Edits to a nanobody against an HxlR family transcriptional regulator

The target was an HxlR family transcriptional regulator from Campylobacterales.

Target sequence (possibly one domain): MIKFNNKEYSSSSEIFFDIFNDRLKLMIIWYLKNSTLRFKELFEYLQPITKKTLTIKLKELEQLNLIHRKAFADVPPKVEYSLTEYGNNLKPVIDEILIWSQTYAKTFGETISEDLK

Starting nanobody, numbered sequentially along the chain: QVQLVESGGGLVQAGGSLRLSCAASRSVTNIIVMGWYRQAPGKQRELVADITDEGATFYADSVKGRFTIARDNAKNTAYLQMNSLKPEDTAVYYCNAEGDSKEVPNLWGQGTQVTVSS

The predicted pose of the binder on its target:
Amino acid sequence: MIKFNNKEYSSSSEIFFDIFNDRLKLMIIWYLKNSTLRFKELFEYLQPITKKTLTIKLKELEQLNLIHRKAFADVPPKVEYSLTEYGNNLKPVIDEILIWSQTYAKTFGETISEDLK
Amino acid sequence: QVQLVESGGGLVQAGGSLRLSCAASRSVTNIIVMGWYRQAPGKQRELVADITDEGATFYADSVKGRFTIARDNAKNTAYLQMNSLKPEDTAVYYCNAEGDSKEVPNLWGQGTQVTVSS
Repeated sequence: MIKFNNKEYSSSSEIFFDIFNDRLKLMIIWYLKNSTLRFKELFEYLQPITKKTLTIKLKELEQLNLIHRKAFADVPPKVEYSLTEYGNNLKPVIDEILIWSQTYAKTFGETISEDLK
Repeated sequence: QVQLVESGGGLVQAGGSLRLSCAASRSVTNIIVMGWYRQAPGKQRELVADITDEGATFYADSVKGRFTIARDNAKNTAYLQMNSLKPEDTAVYYCNAEGDSKEVPNLWGQGTQVTVSS
């Protein structure tokens, strides 16, 4: 039995699925894996997304200690995001998901737009 | 019932400045995005600038470098500093607030007129 974030879990793996109940938080971590990014850059990469939804997801990741937010006091103000140590620990997990998905898609998937380049 | 109160519009000569403000009618939490749209006669409403509660800003290309948006989260108030005003900036400016609650799903102010004379 593990208690986390005011919930009890019978397995630690249940925490992962509860945190990442949709793909957006993992995609944010993926885009931050090699660079510090500004809100506008994440907003452009994650289209179609609203500014409200992106803001909510970034706040959730910050509360989970997976990303760090840095605000600069310049004019105009700048806000940048980067992975924490714990956010960085997810990079190999995401990499393995992508590797498995590529193999699976080659076996059971169908290429639709190859002739478009 | 949450409402947006806009102020600061008026008549100004080209090259002049105005500062708009927009406040929620009472304190609420979870206003995520605040900003201004404008609508000139016979035109569609367009985004001028907005800002998230974490400080990310966006500007229309036509106002970049001239307008500055800021917000005070504690007061649920946004400010639009409009410098180097041009006659083409003439429009009704509408405050918009978007949040993560039933009280602030997507709110619009009544609008404030900005008129820039040549």

All structures and changes in binding described here were predicted by computation, and none was measured.

The first variant, G99R in the nanobody's CDR3, was expected to leave binding about the same. Neither it nor the starting design could be placed reliably on the target, so the arginine had no identifiable partner. The starting sequence remained the working design.

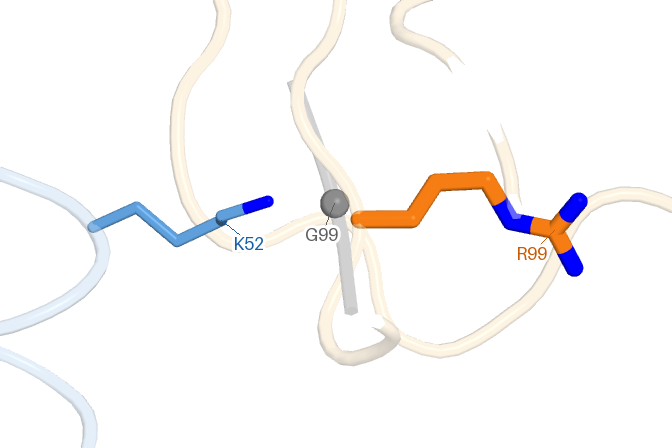
G99R near target K52, with the old side chain in gray, the new one in orange and target residues in blue. Dashes in these pictures mark polar contacts in a single prediction; a bond that most other predictions lack is treated as absent in the text.

T52H, in CDR2, was expected to hurt binding and was dropped. The binding mode stayed uncertain with either threonine or histidine, leaving no contacts to explain the loss.

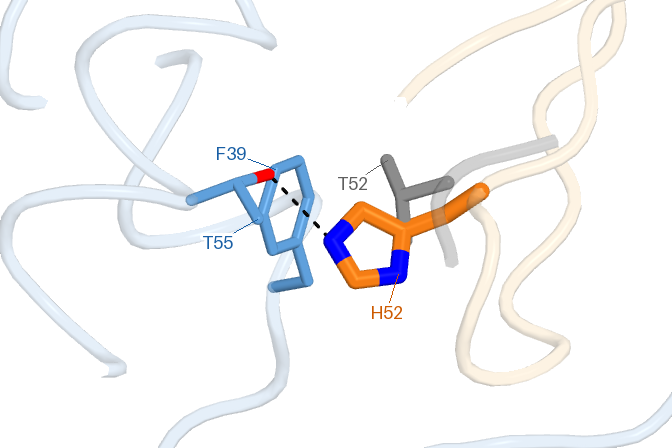
T52H with target F39 and T55.

The CDR2 pair D50E+E54Y was also expected to hurt. It lengthened one acidic side chain and replaced another with an aromatic ring, but without a dependable pose neither edit could be blamed. Both were discarded.

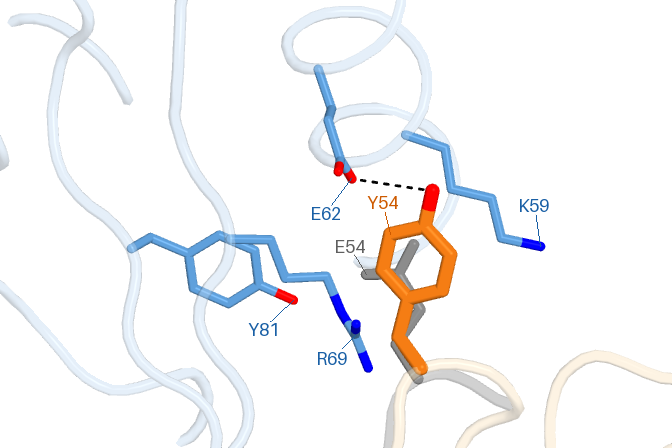
E54Y with target K59, E62, R69 and Y81.

T52I was expected to help, and this variant became the working design. The nanobody now took a defined position, with I52 resting against target F39 and K51. Isoleucine probably suited the phenylalanine ring and the lysine's hydrocarbon stem better than the more polar threonine or histidine had.

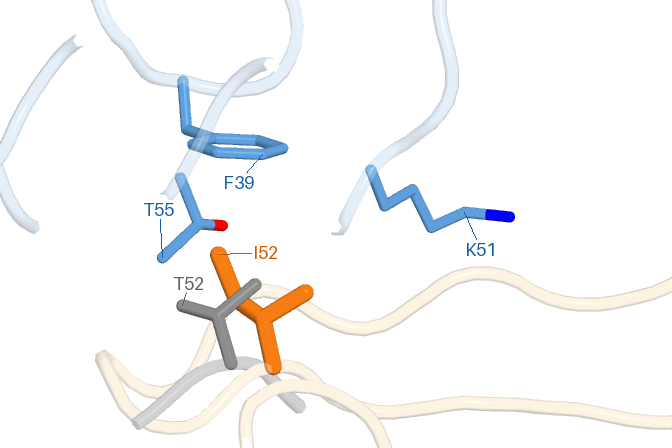
T52I with target F39, K51 and T55.

Together, E54D+T57A in CDR2 were expected to help further, and both were carried forward. Binder E54 had lain against target F39 and V79, whereas the shorter D54 hydrogen-bonded to target Y81, perhaps a better setting for a carboxylate. Binder position 57 kept its backbone hydrogen bond to target K40, which did not require the threonine side chain. The two contributions could not be separated.

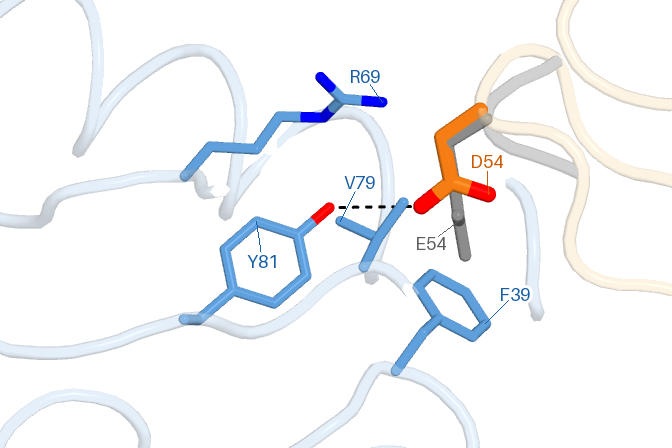
E54D with target F39, R69, V79 and Y81.

A56I, also in CDR2, was expected to help greatly and joined the working design. The alanine had made no lasting contact, but isoleucine reached target F39, K40 and V79, apparently covering a largely nonpolar patch. Binder D54 also gained a salt bridge to target R69, while binder I52 lost touch with target K51.

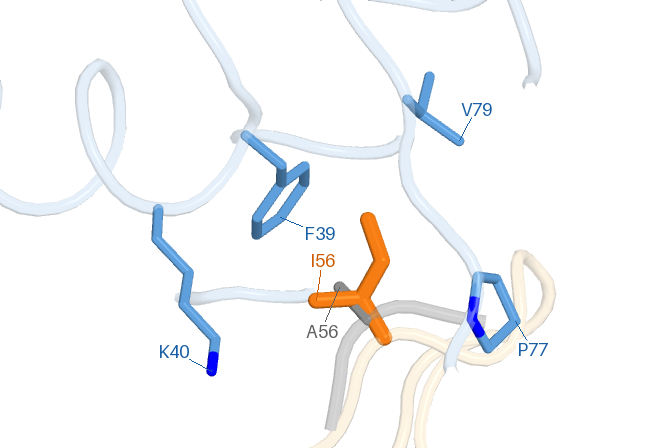
A56I with target F39, K40, P77 and V79.

Little change in binding was expected from P105G in CDR3, and it was not kept. Proline and glycine both only grazed target K52. A new backbone hydrogen bond from binder G99 to that lysine brought no evident benefit.

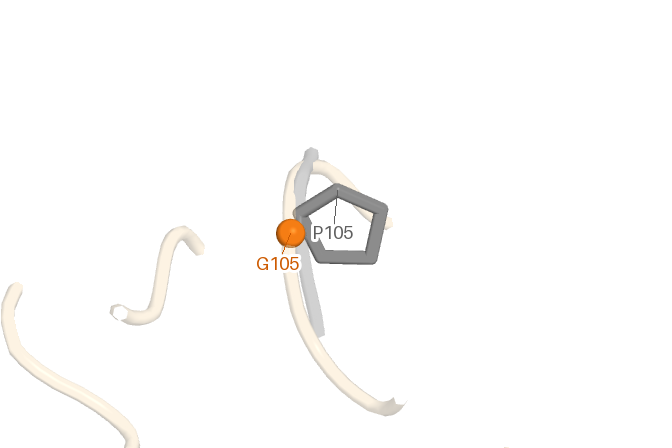
P105G, with no target residue close enough to be drawn.

D50G was expected to hurt badly and was rejected. Binder D50 had both packed against target K51 and formed a salt bridge with it. With glycine, the nanobody could no longer be positioned with confidence, suggesting that this charge pair anchored the interface.

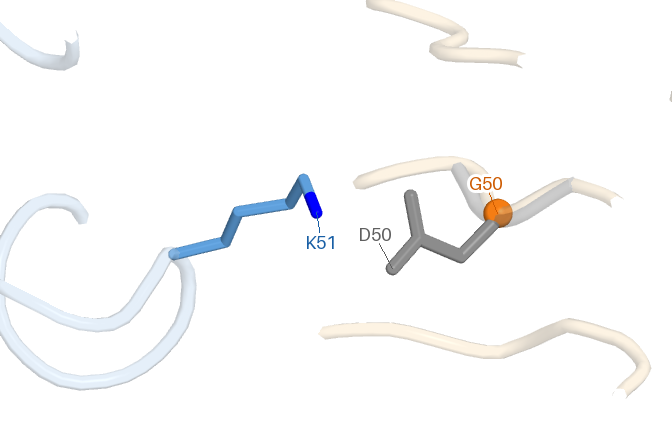
D50G with target K51, the variant laid onto the earlier design's pose.

Despite its conservative nature, I56L in the binder was expected to hurt, so isoleucine stayed. Leucine still met target F39 and V79 but missed K40. Binder A57 and F58 also lost their contacts with K40, and binder D54 no longer packed on target V79. Because the two side chains are isomers, shape seemed to matter here, with isoleucine's branch near the backbone probably seating the loop better.

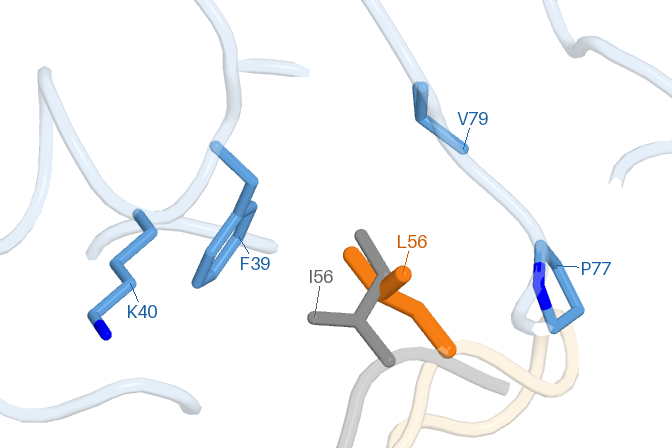
I56L with target F39, K40, P77 and V79.

On its own, D50E was expected to hurt and was set aside. Glutamate preserved the salt bridge to target K51 but not the packing against it, and binder F58 lost contact with target F43. The extra methylene may have disturbed a close fit, implying that this position needed aspartate's length as well as its charge.

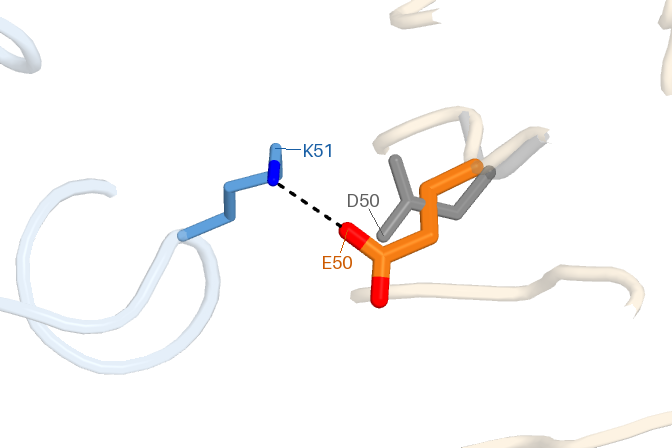
D50E with target K51.

P105S was expected to make no real difference. Where proline had skimmed target K52, S105 made a backbone hydrogen bond to it, as did binder G99, and binder I52 regained target K51. The contacts did not explain why these additions brought no gain, and the working design was unchanged.

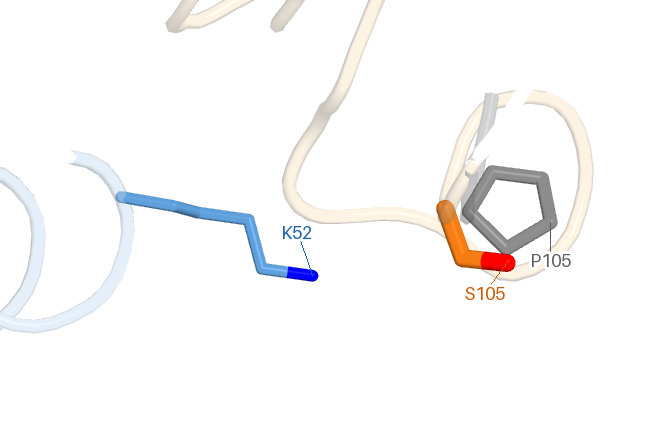
P105S with target K52.

The CDR3 edit E98P was expected to hurt severely and was not adopted. Binder E98 had only brushed target K52, yet the variant had no reliable binding mode. So slight a contact hardly explained the loss. Proline, which restricts the backbone and lacks an amide hydrogen, may instead have distorted the base of the loop.

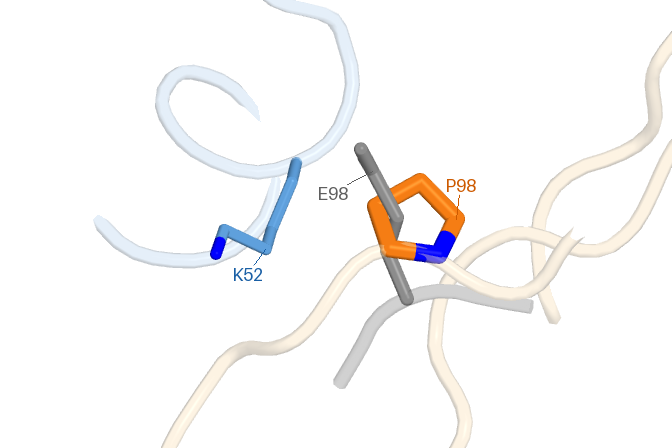
E98P with target K52, the variant laid onto the earlier design's pose.

D53Y+F58A, both in CDR2, was expected to hurt greatly, and neither edit was retained. Binder position 53 traded a salt bridge with target K59 for packing on T55 and K59. The binder's F58 ring had contacted target F39, K40, F43 and K51, whereas alanine scarcely reached K51. Binder I56 and A57 also lost target K40, and binder D54 lost its packing on V79. Either edit, or both, could have been responsible.

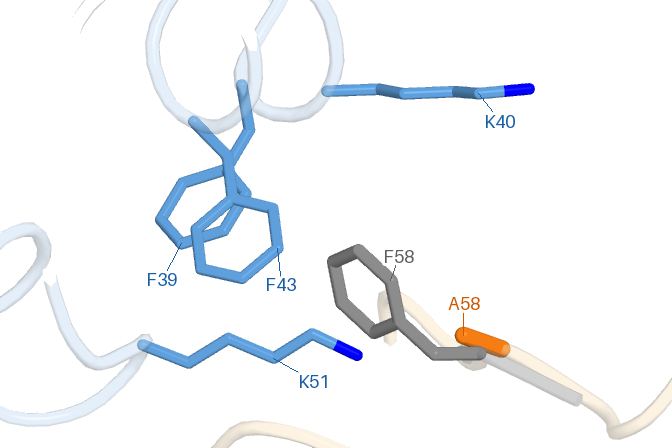
F58A with target F39, K40, F43 and K51.

With D100E in CDR3, binding was expected to stay much as it was. Either acid lay against the target's I56 without a salt bridge, which may explain why length mattered little. Binder I52 regained target K51 and binder G99 made a backbone hydrogen bond to target K52, but the edit was not kept.

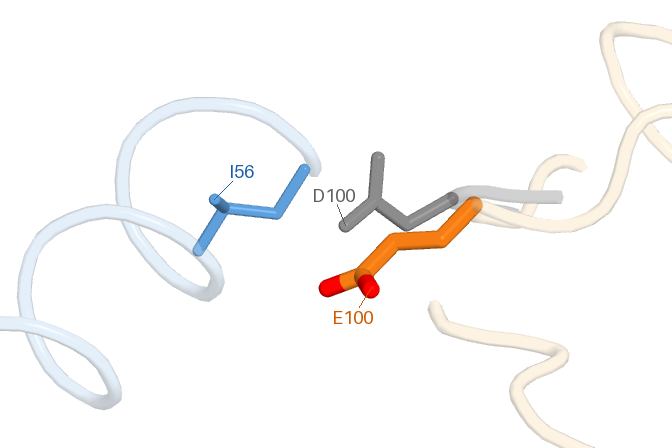
D100E with target I56.

D54S was expected to hurt heavily, so aspartate remained. Binder D54 had formed a salt bridge with target R69 and packed on V79, and the serine variant had no well-defined pose. A neutral hydroxyl evidently could not stand in for the carboxylate beside this arginine.

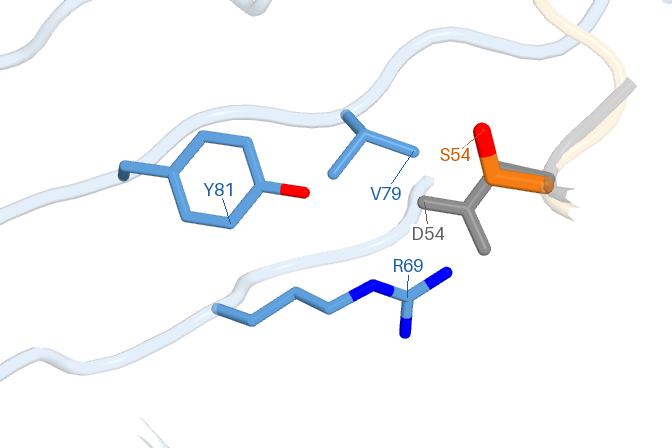
D54S with target R69, V79 and Y81, the variant laid onto the earlier design's pose.

F58D was expected to hurt and was discarded. The aspartate formed salt bridges with target K40 and K51, but gave up the ring's packing on both lysines and on F39 and F43. Binder I56 and A57 lost target K40, binder K64 came close to that like charge, and binder E98 gained packing on target K52. The new charge pairs apparently could not make up for the lost aromatic contacts.

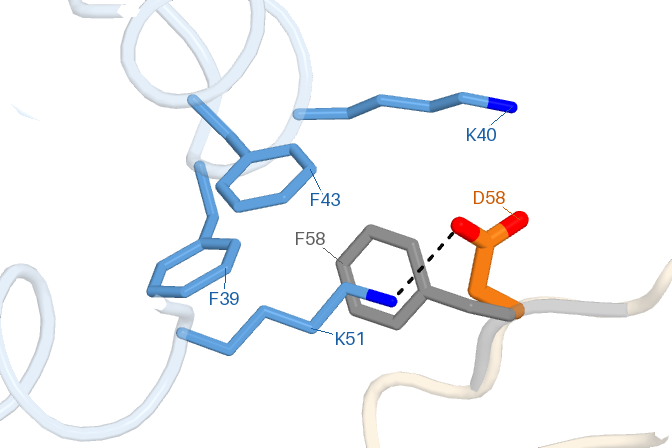
F58D with target F39, K40, F43 and K51.

The best design was the A56I variant, which carried T52I+E54D+A56I+T57A. It was expected to bind far better than the start, although its modelled interface was only moderately certain.

Final sequence: QVQLVESGGGLVQAGGSLRLSCAASRSVTNIIVMGWYRQAPGKQRELVADIIDDGIAFYADSVKGRFTIARDNAKNTAYLQMNSLKPEDTAVYYCNAEGDSKEVPNLWGQGTQVTVSS

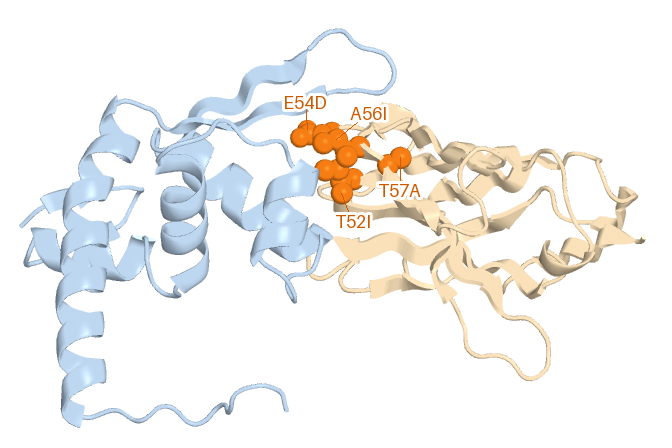
The final complex, with the target in pale blue, the binder in pale orange and side chains that differ from the start as orange spheres.

Overall, the predictions favored a nonpolar CDR2 surface centered on target F39: isoleucine at binder positions 52 and 56 and an aromatic ring at 58, with the backbone of 57 bonded to target K40. Around it they favored aspartates at binder positions 50 and 54, paired with target K51 and R69. Binder D53 paired with target K59, and CDR1 residues I32 and V33 covered the target helix bearing K51, K52, T55 and I56, but none of these three was edited alone.

The predictions disfavored removing the charge at binder position 50 or 54, lengthening D50, placing histidine at 52 or leucine at 56, replacing the ring at 58 with an acid, and putting proline at 98. The edits tried at CDR3 positions 99, 100 and 105 made little predicted difference, even when they added hydrogen bonds.